Substitutions in a nanobody directed at an Actinomadura anti-sigma regulatory factor

The target was an anti-sigma regulatory factor (Ser/Thr protein kinase) from Actinomadura.

Target sequence: MITTPDCLLLSMLASKAAPGLARTLTRARLHKWDCAHISDDAFLIASELITNAVAATPGEEIRYQCSRDVAGVLIAVWDASTVSPQPRPLVELTLDTLDVSEEHWDDNGGRGLPIVTALAAECGYSSDPTGGKWVWARLKP

Starting nanobody, numbered sequentially rather than by an antibody scheme: QVQLQESGGGLVQPGGSLRLSCAASGSLFVAYSMGWYRQPPGKQREWVATINAFGDIKYADSVKGRFAISRDNAKNTVYLQMNDLKPEDTAVYYCNAESPPDESWGQGTQVTVSS

All structures and effects on binding were computed, and none was tested experimentally.

1. The first mutant carried p.Phe54Met and p.Lys58Tyr in CDR2. In the starting nanobody, the initial reference, Phe54 lay against target Leu9, Leu10 and Arg63, and Lys58 against target Thr130. When the pair was modeled, the complex was greatly destabilized. Tyr58 still reached Thr130, but Met54 lost Leu10, and binder Asn52 lost its hydrogen bond to Thr130. Either substitution could have been responsible, and neither was kept.

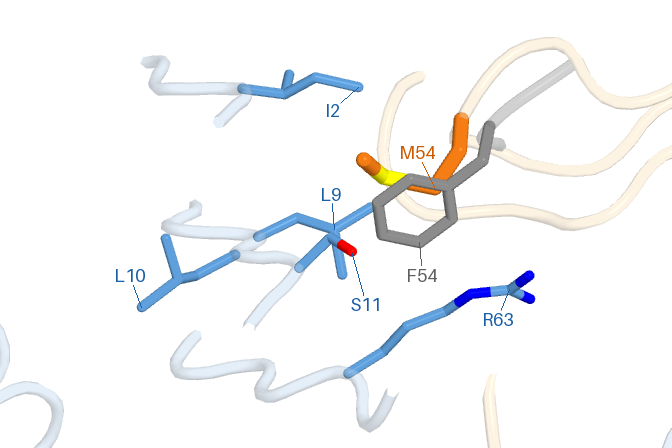
Close-up of p.Phe54Met (old side chain gray, new orange) with target Ile2, Leu9, Leu10, Ser11 and Arg63 (blue). Here and below, any dashes link polar atoms that lie close in one sampled model; the text goes by what most predictions agree on, which may be fewer bonds.

2. The substitution p.Asp102Glu lengthened a CDR3 residue that formed a salt bridge with target Arg138 near the like-charged target Asp69. The mutant was predicted to bind neither more nor less strongly than the reference and was set aside. Glutamate preserved both the attraction and the repulsion, probably leaving their balance unchanged.

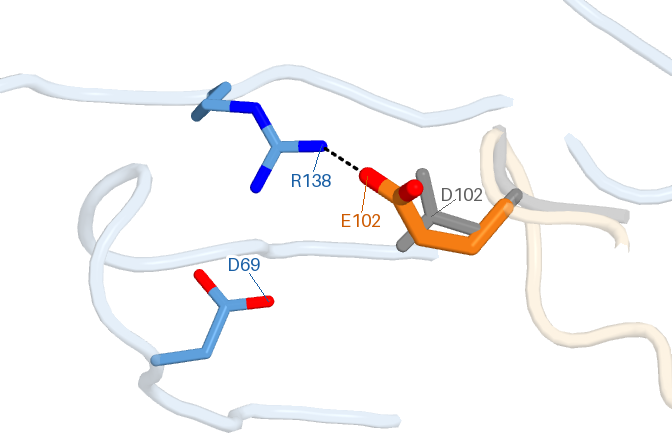
Close-up of p.Asp102Glu with target Asp69 and Arg138.

3. In CDR2, p.Asn52Trp replaced the residue hydrogen-bonded to target Thr130. Predicted binding worsened sharply, and Asn52 stayed. Tryptophan rested on target Arg63 and Trp134 but gave up that bond, and binder Asp102 lost its salt bridge. A small polar side chain apparently suited this site better than a bulky ring.

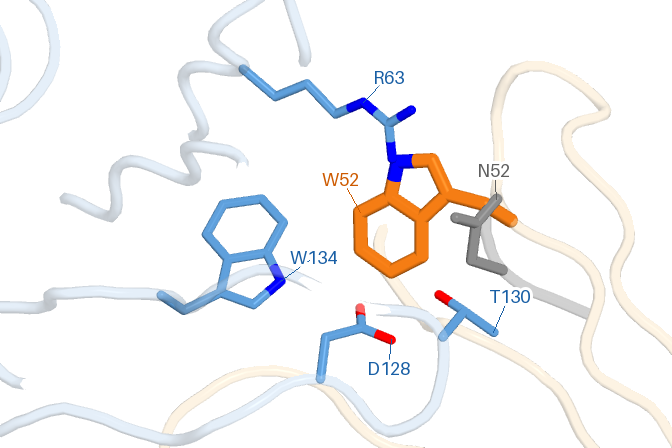
Close-up of p.Asn52Trp with target Arg63, Asp128, Thr130 and Trp134.

4. The CDR3 substitutions p.Glu98Gln and p.Ser99Gly were made together. Glu98 had grazed target Pro129, and Ser99 had hydrogen-bonded to target Gln65. Owing to the pair, the modeled complex strengthened, and this mutant became the reference. Gln98 settled against Pro129, while Gly99 made no steady contact. Binder Pro100 gained target Leu74 and Ala76, and binder Phe54 gained target Ile2, although the Asp102 salt bridge was lost. Removing a charge, a side chain or both may have let the loop seat closer.

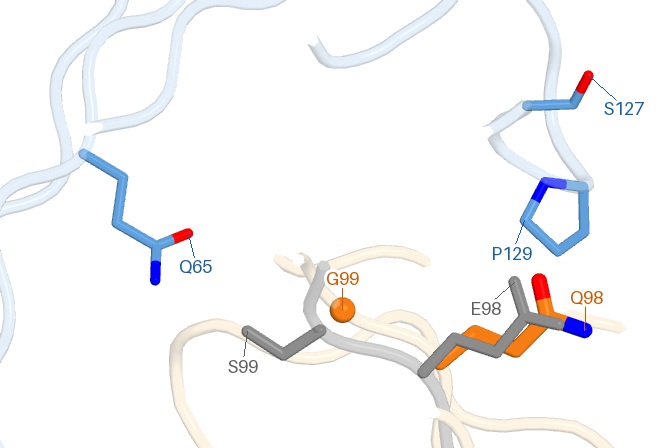
Close-up of p.Glu98Gln and p.Ser99Gly with target Gln65, Ser127 and Pro129.

5. In CDR1, p.Ala31Ser altered a residue in marginal contact with target Cys7, Leu9 and Gln65. Compared with the reference, it produced equivalent predicted binding and was not retained. Serine remained just as peripheral, its hydroxyl apparently finding no partner.

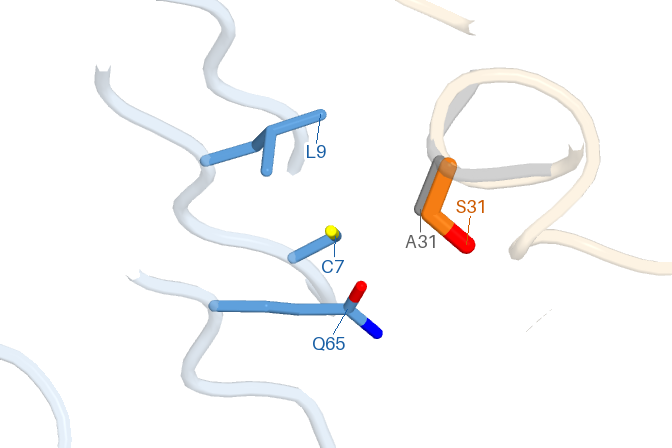
Close-up of p.Ala31Ser with target Cys7, Leu9 and Gln65.

6. This mutant combined p.Thr50Arg and p.Phe54His in CDR2. Thr50 had touched target Pro129 and Thr130, and Phe54 had covered target Ile2, Leu9, Leu10, Ser11 and Arg63. When both were modeled, the complex was strongly destabilized, and the reference stood. Arg50 kept only Pro129, and His54 only Arg63. Loss of the phenyl ring's nonpolar contacts was a plausible cause, though the arginine may have contributed.

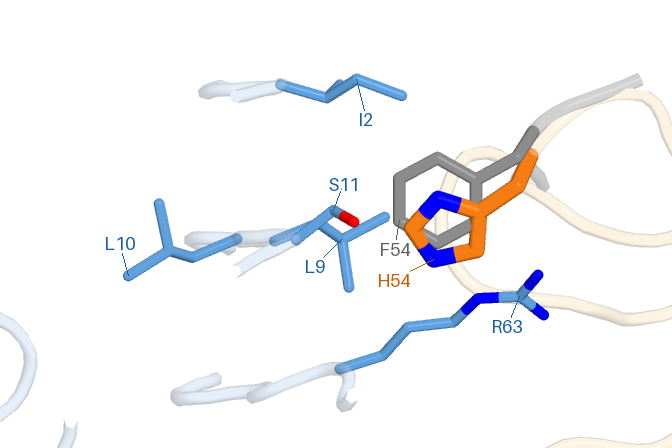
Close-up of p.Phe54His with target Ile2, Leu9, Leu10, Ser11 and Arg63.

7. The CDR1 substitution p.Leu28Asn replaced a leucine lying against target Asp6 and Asp69. The mutant was predicted to be the stronger binder and became the reference. Asn28 hydrogen-bonded to the backbone of target Arg68, while binder Ser27 lost its bond to Asp6. A neutral amide probably suited these acidic surroundings better than a hydrocarbon.

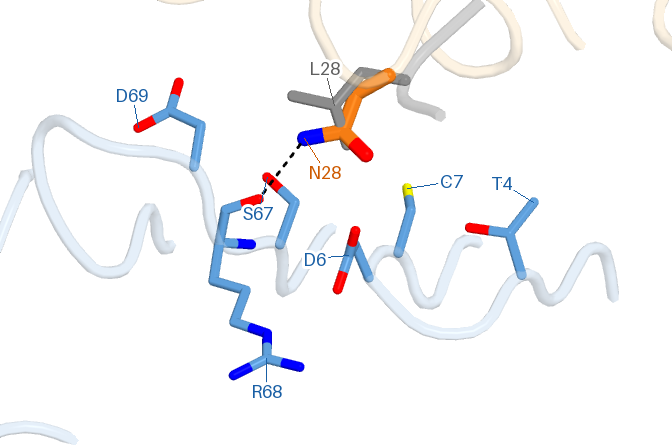
Close-up of p.Leu28Asn with target Asp6, Arg68, Asp69 and neighboring residues.

8. The substitutions p.Asn28Thr and p.Pro100Ile changed that asparagine and a CDR3 proline nestled against target Leu74, Ala76, Trp134 and Trp136. Predicted binding worsened, and both were dropped. Ile100 kept the proline's partners, whereas Thr28 only brushed target Arg68. The missing backbone bond may explain the decline, but so may a less rigid CDR3.

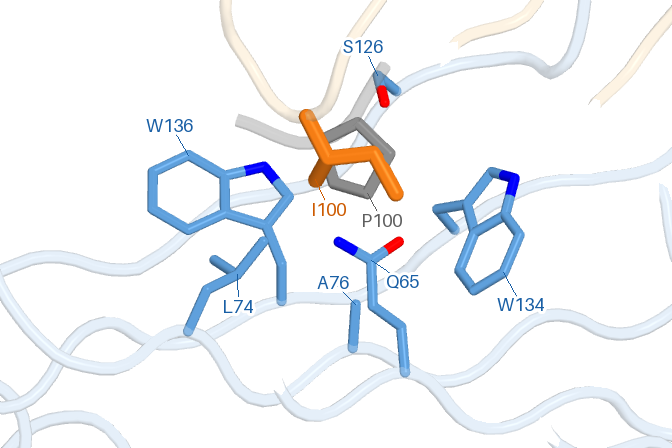
Close-up of p.Pro100Ile with target Leu74, Ala76, Trp134, Trp136 and neighboring residues.

9. In CDR3, p.Gly99Glu added a side chain where glycine had scarcely reached target Ser126. Owing to this substitution, the modeled complex weakened greatly, and Gly99 stayed. Glu99 made only glancing contact with target Cys7, Gln65 and Ser67. Binder Asn28 switched its bond from target Arg68 to Thr4, and binder Val30 lost target Thr4 and Cys7, suggesting that the large charged residue displaced CDR1.

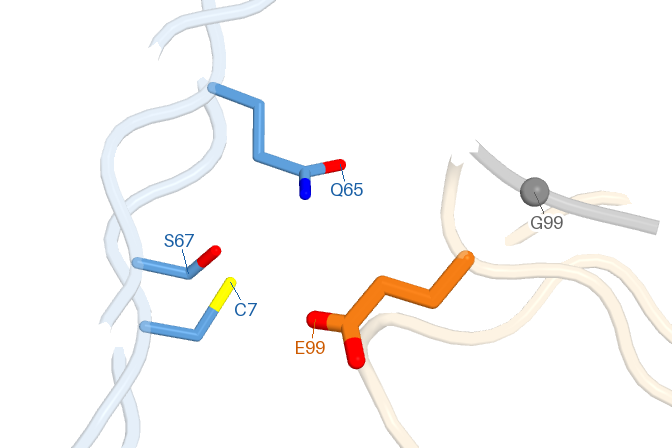
Close-up of p.Gly99Glu with target Cys7, Gln65 and Ser67.

10. This mutant carried p.Asn28Phe, p.Ala31Ser and p.Pro101Leu. Asn28 had bonded to target Arg68, Ala31 had been peripheral, and Pro101 in CDR3 had touched target Leu74 and Trp136. Compared with the reference, the set produced much looser predicted binding and was discarded. Leu101 added target Arg138, and binder Pro100 gained backbone hydrogen bonds to target Ser126 and Trp136. Phe28, however, lay against target Asp6, Arg68 and Asp69 without a hydrogen bond. Since p.Ala31Ser had earlier been neutral, the ring in this polar site was a likely cause, although Leu101 could not be excluded.

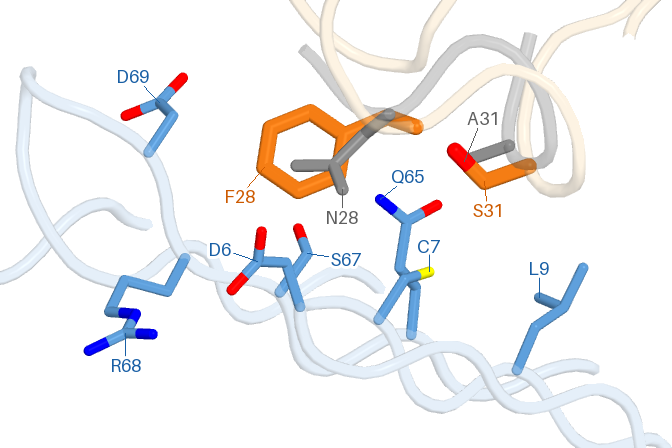
Close-up of p.Asn28Phe and p.Ala31Ser with target Asp6, Cys7, Gln65, Arg68, Asp69 and neighboring residues.

11. In CDR2, p.Thr50Leu replaced the threonine touching target Pro129 and Thr130. When it was modeled, the complex was essentially unaffected, and the reference stood. Leu50 contacted only Pro129, implying that the threonine's hydroxyl and its Thr130 contact were dispensable.

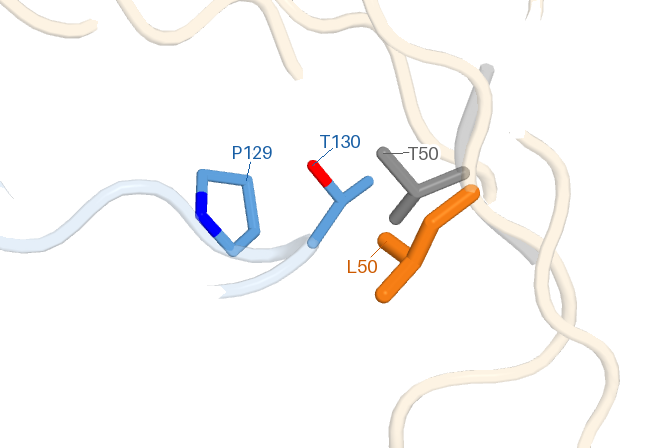
Close-up of p.Thr50Leu with target Pro129 and Thr130.

12. The substitutions p.Ala31Leu and p.Ser33His both lay in CDR1. Ala31 had skimmed target Cys7, Leu9 and Gln65, while Ser33 had hydrogen-bonded to target Asp128 and touched Pro129. The mutant was predicted to be by far the weaker binder and was not kept. His33 traded both partners for target Trp134. Leu31 took over target Thr4 and Cys7 from binder Val30, and binder Asn28 lost its backbone bond. One or both larger side chains probably crowded the loop.

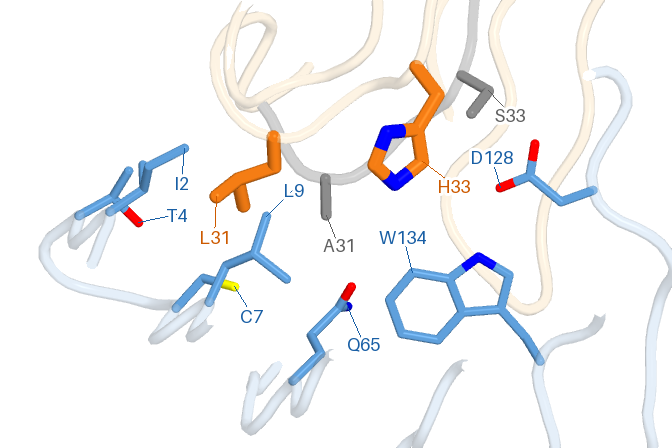
Close-up of p.Ala31Leu and p.Ser33His with target Thr4, Cys7, Asp128, Trp134 and neighboring residues.

13. This mutant combined p.Thr50Leu, p.Ala53Ser and p.Pro101Thr. Thr50 had touched target Pro129 and Thr130, Ala53 in CDR2 had grazed target Ile2 and Leu9, and Pro101 had rested on target Leu74 and Trp136. Predicted binding improved, and all three entered the reference. Leu50 kept Pro129, and Ser53 remained marginal. Thr101 preserved the proline's contacts and hydrogen-bonded to target Arg138, while binder Pro100 gained the backbone bonds seen in mutant 10. With p.Thr50Leu neutral alone, the threonine's added bond was a plausible source of the gain, though it was not isolated.

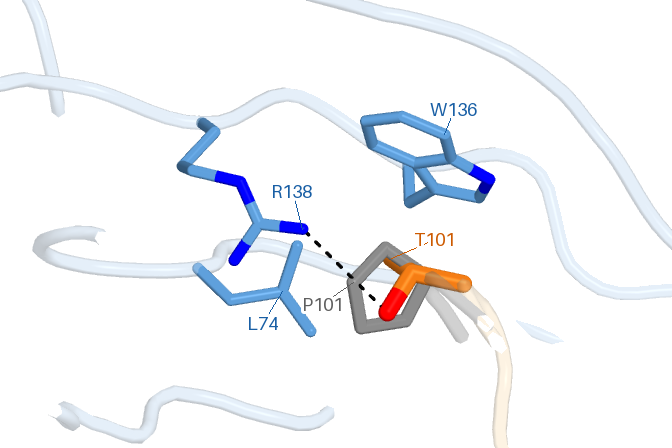
Close-up of p.Pro101Thr with target Leu74, Trp136 and Arg138.

14. The substitutions p.Asn28Asp, p.Ser53Asn and p.Pro100Leu were made together. Asn28 had bonded to target Arg68, Ser53 had brushed target Ile2 and Leu9, and Pro100 had lain against target Ala76, Trp134 and Trp136. Owing to the set, the modeled complex weakened greatly, and none was retained. Asn53 gained a hydrogen bond to target Gln65, but Leu100 lost Ala76 and the backbone bond to target Ser126. Asp28 bonded to target Thr4 instead of Arg68 and sat near target Asp6. Charge repulsion and a reseated CDR3 may both have contributed.

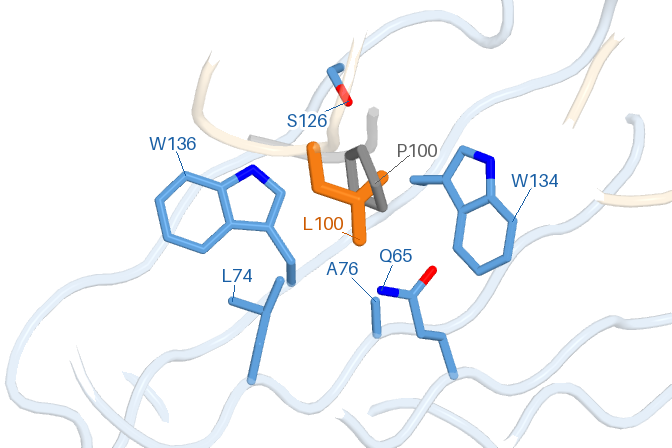
Close-up of p.Pro100Leu with target Leu74, Ala76, Ser126, Trp134, Trp136 and Gln65.

15. In CDR2, p.Asp56Glu lengthened the residue that formed a salt bridge with target Arg63. Compared with the reference, it produced equivalent predicted binding and was not adopted. Glu56 kept the bridge but approached the like-charged target Glu61, so the extra reach apparently offered no net benefit.

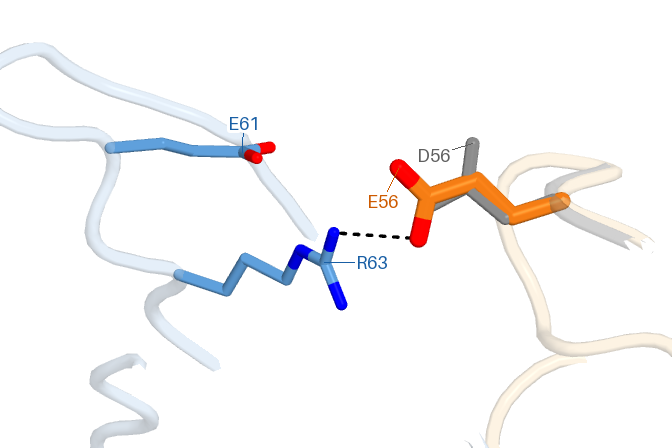
Close-up of p.Asp56Glu with target Glu61 and Arg63.

Mutant 13 was the best design overall, carrying p.Leu28Asn, p.Thr50Leu, p.Ala53Ser, p.Glu98Gln, p.Ser99Gly and p.Pro101Thr. Its interface was modeled with confidence, and its predicted binding was far better than that of the starting nanobody.

Final sequence: QVQLQESGGGLVQPGGSLRLSCAASGSNFVAYSMGWYRQPPGKQREWVALINSFGDIKYADSVKGRFAISRDNAKNTVYLQMNDLKPEDTAVYYCNAQGPTDESWGQGTQVTVSS

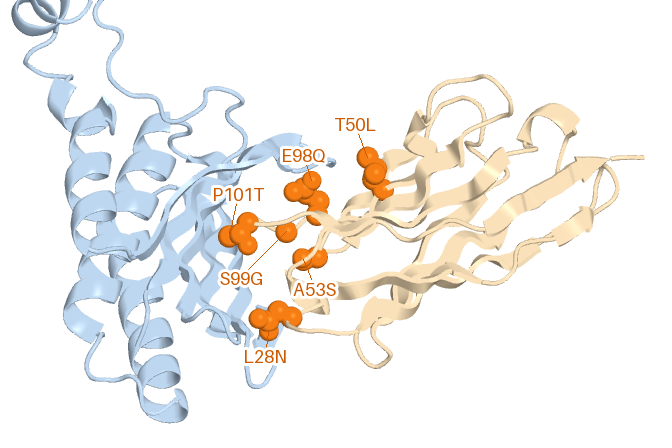
The whole final complex, with the target pale blue, the binder pale orange and side chains differing from the start as orange spheres.

The predictions favored a binder with two largely nonpolar anchors: Phe54 on the target patch around Ile2, Leu9 and Leu10, and Pro100 against target Ala76, Trp134 and Trp136. Around these, they favored compact, neutral hydrogen-bonding residues, with binder Asn28, Ser33, Asn52 and Thr101 meeting the target's Arg68 backbone, Asp128, Thr130 and Arg138, respectively. Either acidic residue at binder position 56 served target Arg63. Binder Gln98 and either threonine or leucine at position 50 covered target Pro129, while binder Val30 lay on target Ile2, Thr4 and Cys7, and binder Lys58 held target Thr130.

The clearest things to avoid in the binder were tryptophan at position 52 and glutamate in place of Gly99. On evidence mostly from combined substitutions, the predictions also disfavored hydrophobic or acidic residues at 28, added bulk at 31 and 33, and replacement of Phe54 or Pro100.